Side-chain preferences of a nanobody against a PKD domain-containing protein

A surface rich in serine, threonine and glycine poses an awkward chemical problem. It offers little hydrophobic area, and each of its polar groups must give up water before it can meet a partner. Such a site occurs on the target, a PKD domain-containing protein from Chitinophagaceae. All structures and binding changes described here are predictions of a computational model rather than observations.

The target sequence is: MLAAIATISSCSKAIDCVLEGATTSISATKDASNVKQYTFKPGYLGSHSVSTVDWDFGDGQKTTTTGVASVVHTYATAGTKQVKATIKIKNKNKTCSAMPQKAVEVQ

The starting nanobody is: QVQLQESGGGLVQPGGSLRLSCAASGTISSMDSVGWYRQAPGKERELVASIVRFTTINYAESVEGRFTISRDNVKNTLYLQMNSLKPEDTAMYYCRDAFDQSWGQGTQVTVSS

Structure prediction before any mutation:
Amino acid sequence: MLAAIATISSCSKAIDCVLEGATTSISATKDASNVKQYTFKPGYLGSHSVSTVDWDFGDGQKTTTTGVASVVHTYATAGTKQVKATIKIKNKNKTCSAMPQKAVEVQ
Amino acid sequence: QVQLQESGGGLVQPGGSLRLSCAASGTISSMDSVGWYRQAPGKERELVASIVRFTTINYAESVEGRFTISRDNVKNTLYLQMNSLKPEDTAMYYCRDAFDQSWGQGTQVTVSS
Repeated sequence: MLAAIATISSCSKAIDCVLEGATTSISATKDASNVKQYTFKPGYLGSHSVSTVDWDFGDGQKTTTTGVASVVHTYATAGTKQVKATIKIKNKNKTCSAMPQKAVEVQ
Repeated sequence: QVQLQESGGGLVQPGGSLRLSCAASGTISSMDSVGWYRQAPGKERELVASIVRFTTINYAESVEGRFTISRDNVKNTLYLQMNSLKPEDTAMYYCRDAFDQSWGQGTQVTVSS
């Protein structure tokens, strides 16, 4: 019953930031030839658009990408890296941010 | 790169059923987060049903209880079972992977008496 009420609040004119955040994710793909190099992509299934993604690679390095563009990052050291993506979602003048995270085990 | 191909659309009467298929090609698709969208003429494309991070399922209010999203991990295929179809469900239907922003050709669903 509560889930049905929550879906009623979804309107095409407004951004539901909780729902939009639920559709976000991070893809991490290890390079075939370099075990410390990864390609990261933001994931988004919502109905609006991704404006920017602020990446924190978990090693002190950060960068910003536009839209859903992928980013290549090579780690200097092995270990567990907590990757964070701050995904800004926009519809005209309204914005939301979502922050999916993913642990990457670098060899 | 993942290529997704929609099929299973057609002409049905109100109250009828259709099952749409979305076949993924390529070696990399995990289908971790995937969705079905629809676009009626003159309207924005809208998310109809999604599976996020393999297990979290959401439906648009207008289709909840009538549509069921599912996946076959062996065939690498996403499905949308559409029951109790209404004229307002008439649209071009698309599937999409959360990590690939490209769109396929879609499959037309027309609900008309």

Both chains are numbered sequentially, without an antibody numbering scheme. The target site comprises helical residues L19, A22 and T23, strands T24 to S27 and K41 to Y44, and loop residues L45 to S47 and V68. Replacements always refer to the binder, and each design is compared with the parent, the best design so far.

The first design is R53->Q/R96->Q/A98->W/Q101->V. R53 in CDR2 hydrogen bonds to the backbone of target T24. In CDR3, R96 and A98 bond to the backbone of target Y44, A98 also rests on target G43 and L45, and Q101 meets target V68. The binder is predicted to underperform the parent badly, and no reliable pose emerges. Tryptophan may crowd the close backbone pairing, although any of the replacements could contribute.

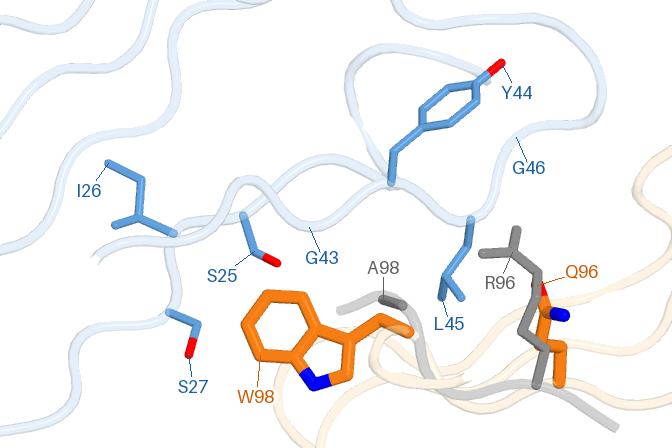
A98->W and R96->Q near target G43, Y44 and L45, with old side chains gray, new ones orange and target residues blue. Here and below, any dashes link polar atoms that lie close in one sampled model; the description keeps to bonds found in a majority of the models.

In S33->N/V52->I/T55->V/Q101->R, CDR1 residue S33 initially grazes target S25 and L45, V52 packs against target T23, T55 has no stable contact, and Q101 meets target V68. This variant is expected to bind less strongly than the parent. Its pose is too uncertain to reveal a cause.

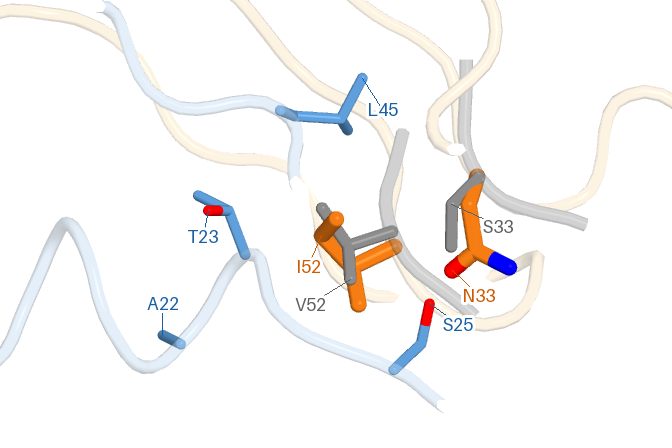
V52->I and S33->N near target T23, S25 and L45.

S33->N/N58->L pairs the same CDR1 replacement with one at N58, a CDR2 residue without a steady partner. Predicted affinity improves, and this design becomes the parent. N33 hydrogen bonds to target S25, L58 packs against target A6, I8 and A22, and binder L47 and Y59 also reach the target's N-terminal stretch. Longer polar reach at 33 and a hydrophobic surface at 58 may both help.

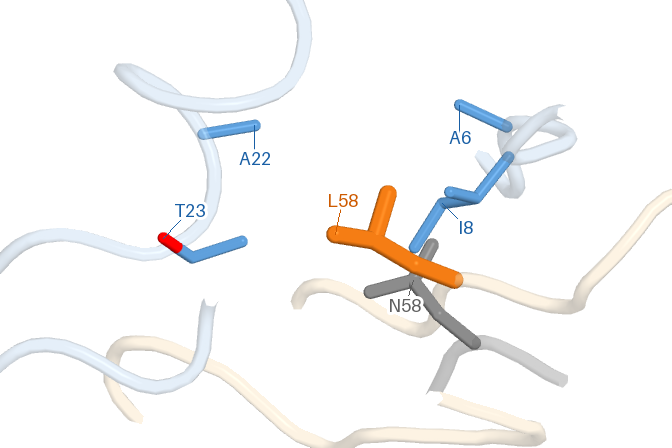
N58->L beside target A6, I8, A22 and T23.

The next design is V34->M/R53->D/F54->G/T56->R. V34 and T56 only brush target L45 and A4 respectively, R53 bonds to the backbone of target T24, and F54 makes no lasting contact. Modelled binding rises sharply, so all four replacements are carried forward. R56 now bonds to the backbone of target A22 and T24, while M34 and D53 remain marginal and G54 has no partner. Arginine can donate hydrogen bonds to several carbonyls and may be better placed at 56 than at 53, though its effect is not isolated.

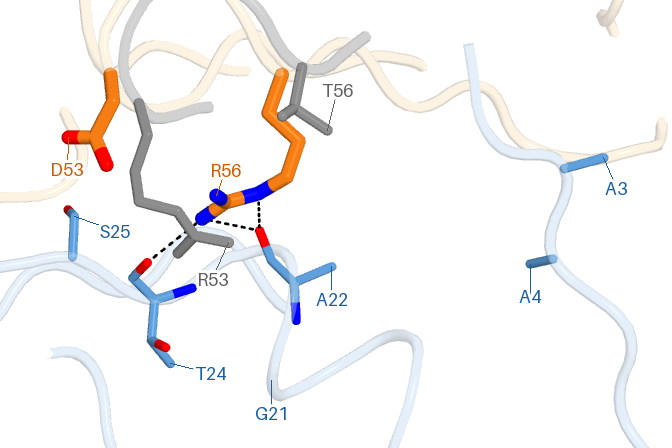
R53->D and T56->R near target A22, T24 and S25.

I57->L/R96->E alters a CDR2 residue with no stable contact and the arginine bonded to the backbone of target Y44. The binder is predicted to underperform the parent. L57 pairs its backbone with target A4, and E96 merely packs against target L45. Glutamate cannot donate a hydrogen bond to a carbonyl, which may contribute.

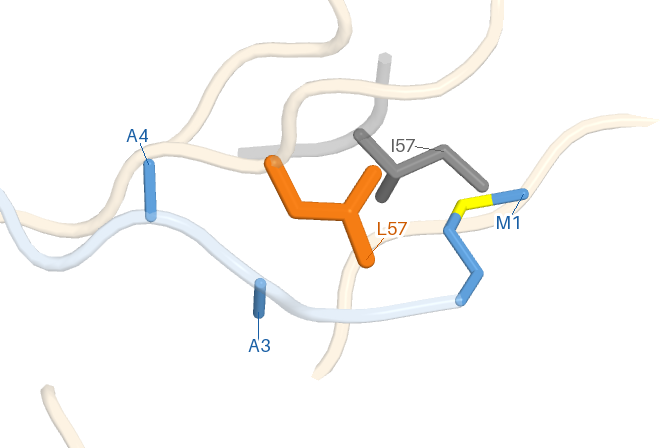
I57->L near target M1, A3 and A4.

R56->Y/Y59->Q replaces the arginine holding target A22 and T24 and a CDR2 tyrosine that, in this parent, lacks a steady partner. The variant is expected to bind far less strongly. Y56 and Q59 engage target residues A4 to I8, and new contacts form at target G46 and S47, but binder V52 leaves target T23 and R96 leaves target Y44. These gains apparently cannot make up for what is lost, including the bonds from R56.

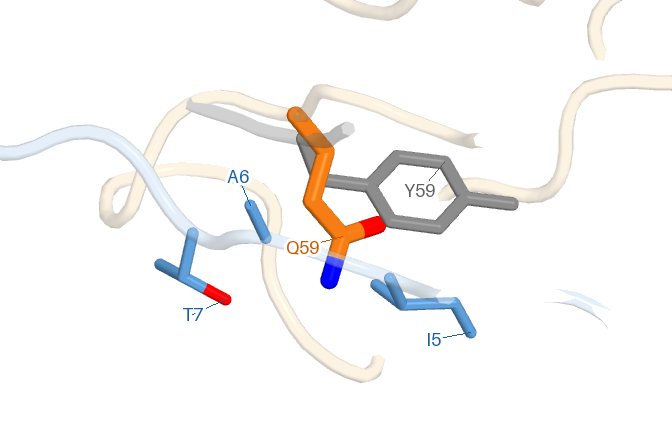
Y59->Q near target I5, A6 and T7, with the parent laid onto the new pose.

D53->E/Y59->W changes the same tyrosine and an aspartate that skims target S25. Computed affinity is reduced. E53 packs against target S25, W59 rests on target I5 and pairs with the backbone of A6 and I8, and binder R96 loses its bond to target Y44. Again, added N-terminal contact brings no net benefit, and the cause of the decline is unclear.

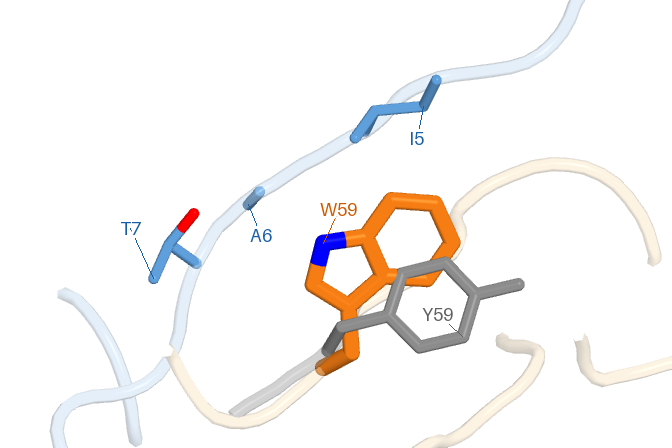
Y59->W near target I5, A6 and T7, with the parent laid onto the new pose.

N33->P/S50->D/R56->L/F99->E involves the partners of target S25 (N33) and of target A22 and T24 (R56), along with S50, which grazes target L45. F99 in CDR3 lies across both target strands, at S25 to S27 and K41 to G43. Modelled binding drops steeply, leaving no dependable pose. Removing hydrogen-bond donors while putting a charge in place of the ring probably sacrifices too much.

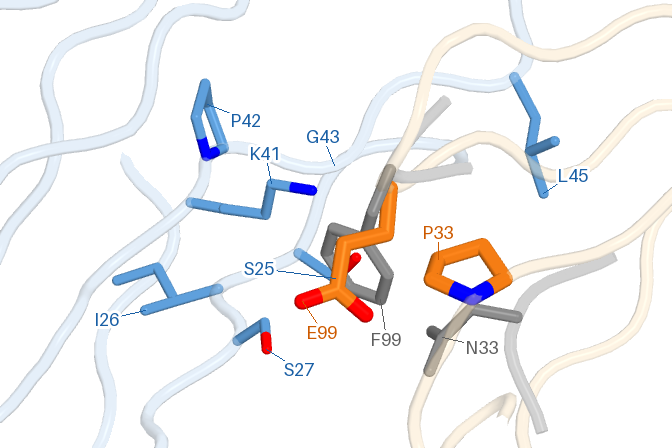
F99->E and N33->P near target S25 to S27 and K41 to G43, with the variant laid onto the parent's pose.

In M34->V/V52->I/L58->V/Q101->R, the original residues touch target L45 (faintly), T23, A22 and V68 respectively. The binder is predicted to fall short of the parent. V34 and R101 keep similar contacts and I52 additionally reaches target L45, but V58 only brushes target L19 and A22. Valine may be too short to cover the helix.

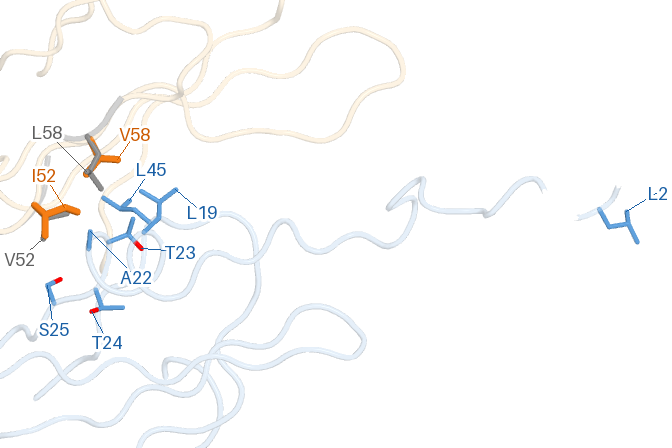
V52->I and L58->V near target L19, A22, T23 and L45.

G35->L/L58->W/Y59->R/A98->V alters G35, which skims target L45, L58 on target A22, the unengaged Y59, and A98 against target G43 to L45. The variant is expected to bind much less strongly than the parent. No trustworthy pose is found, so crowding by the larger side chains remains a conjecture.

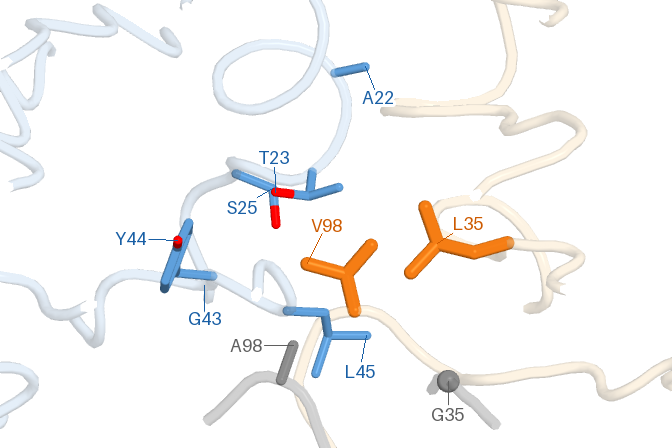
A98->V and G35->L near target G43, Y44 and L45.

L58->I/Q101->R revisits the residues on target A22 and V68. Predicted affinity is essentially unchanged, and the parent is retained. I58 packs against target A6, A22 and T23, and R101 stays on target V68. Isoleucine seems to supply the same hydrophobic bulk as leucine. Binder R96 loses its bond to target Y44, suggesting that this bond is not indispensable.

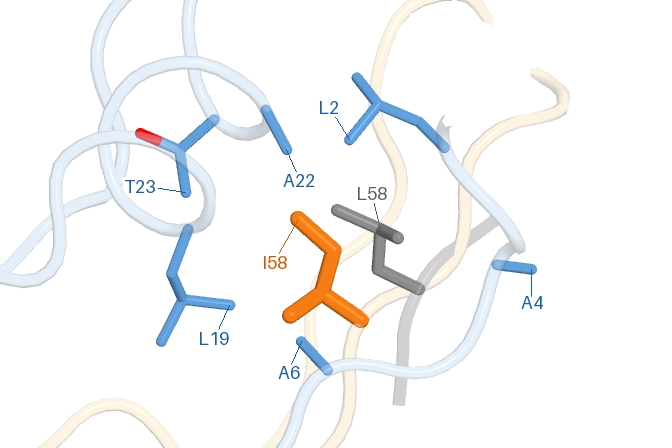
L58->I beside target A6, A22 and T23.

N33->E/F99->Y changes the asparagine bonded to target S25 and the ring spanning both strands. Modelled binding falls sharply. Y99 takes over the bond to target S25 but no longer packs on I26, and E33 scarcely reaches the target. Binder V52 and R56 also lose their hold on target T23 and T24. Either the added hydroxyl or the new charge could be disturbing the fit.

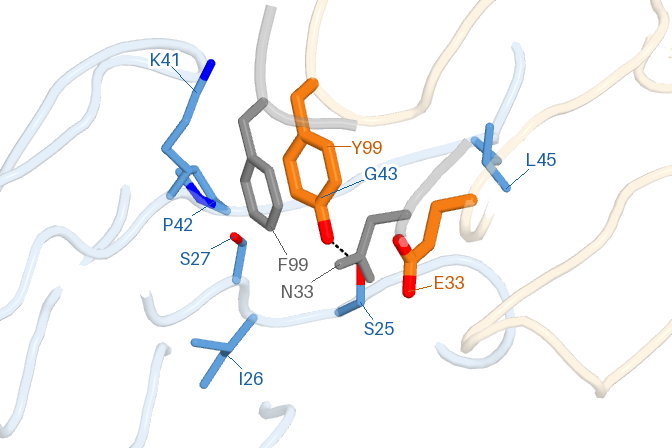
F99->Y and N33->E near target S25 to S27 and K41 to G43.

D97->E/Q101->N concerns CDR3 residues that graze target L45 and pack against target V68 respectively. The binder is predicted to match the parent, which stays in place. Both new side chains make only faint contact, and binder A98 loses its contacts with target G43 and Y44. This edge seems tolerant, although the contacts do not explain why the losses cost so little.

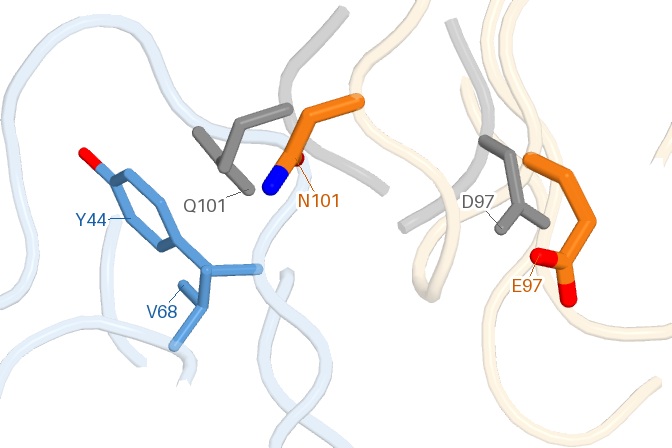
Q101->N and D97->E near target Y44 and V68.

N33->Q/M34->L/L58->Y/A98->F replaces the partner of target S25, a marginal neighbor of target L45, and the residues against target A22 and G43 to L45. The variant is expected to bind far less strongly, and its pose is unresolved. As before, enlarging 58 and 98 may cause crowding, but the replacements cannot be separated.

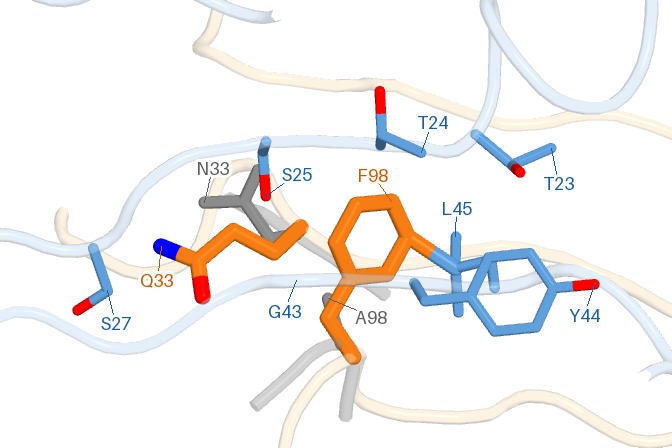
A98->F and N33->Q near target S25, G43, Y44 and L45.

V52->G/F99->L shrinks the side chains on target T23 and across the two strands. Computed affinity is greatly reduced. G52 has no stable contact, and L99 reaches only target S27 and K41. The binder shifts, gaining contacts through N33 but losing the backbone bonds made by R56 and R96. The lost packing probably helped to hold those donors in position.

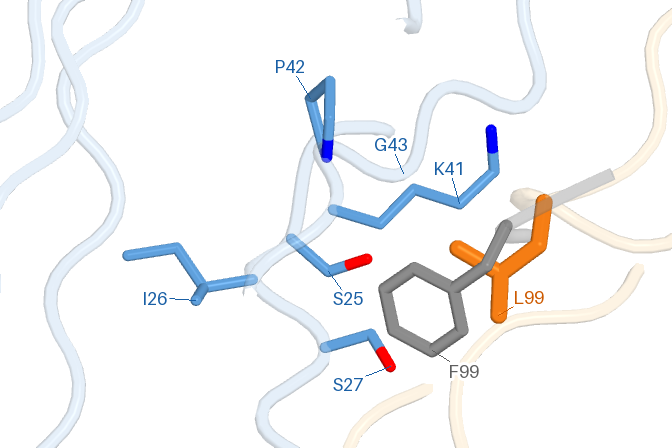
F99->L beside target S25 to S27 and K41 to G43.

V52->L/R56->L/Y59->L/F99->R changes the partner of target T23, the arginine on target A22 and T24, the unengaged tyrosine and the spanning ring. Modelled binding drops heavily. L52 packs against target A22 and T23, but L56 has no steady partner, L59 is marginal, and R99 meets only the like-charged target K41. Binder L58 and R96 lose their contacts despite gains by Y37 and A98. The missing ring and missing donors are both plausible causes.

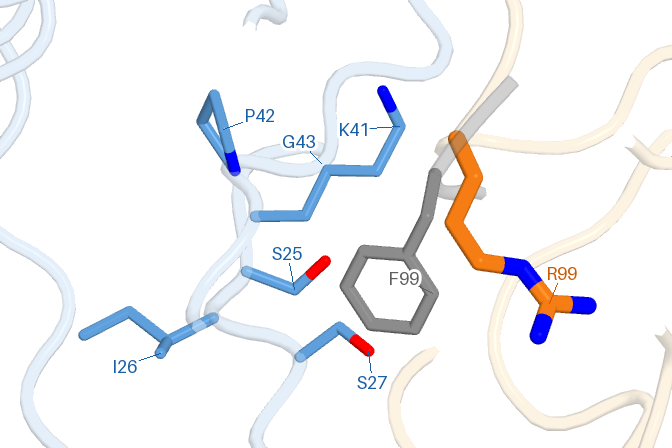
F99->R beside target S25 to S27 and K41 to G43.

The best design overall is therefore S33->N/V34->M/R53->D/F54->G/T56->R/N58->L. It is predicted to bind far more strongly than the starting nanobody, with a confidently modelled interface.

Its sequence is: QVQLQESGGGLVQPGGSLRLSCAASGTISSMDNMGWYRQAPGKERELVASIVDGTRILYAESVEGRFTISRDNVKNTLYLQMNSLKPEDTAMYYCRDAFDQSWGQGTQVTVSS

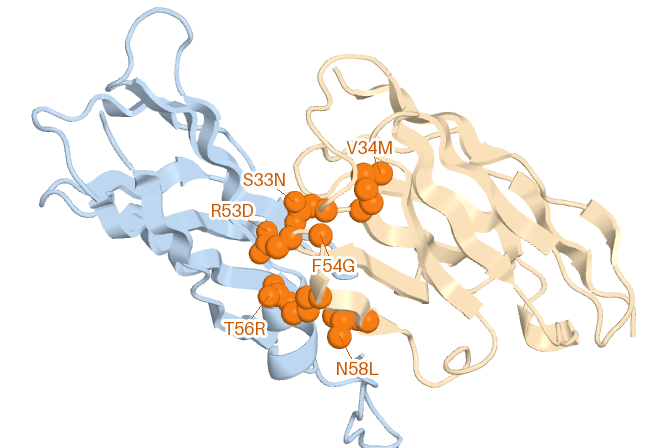
The final complex, with the target pale blue, the binder pale orange and side chains that differ from the start as orange spheres.

The predictions favor a binder that combines compact hydrophobic packing with hydrogen bonds to the target's backbone, although every replacement was made alongside others. Phenylalanine at 99 spans the strands, valine at 52 and leucine or isoleucine at 58 cover the helix, and a small residue at 98 lies against target G43 to L45. Asparagine at 33 suits target S25, and arginine at 56 suits the backbone of target A22 and T24. R96 and framework Y37, which was never varied, add bonds to the backbone of target Y44 and L45, while 97 and 101 appear more permissive. The predictions argue against bulk at 98, aromatic residues at 58, replacing N33, R56 or F99, and trading central contacts for ones on the target's N-terminal stretch.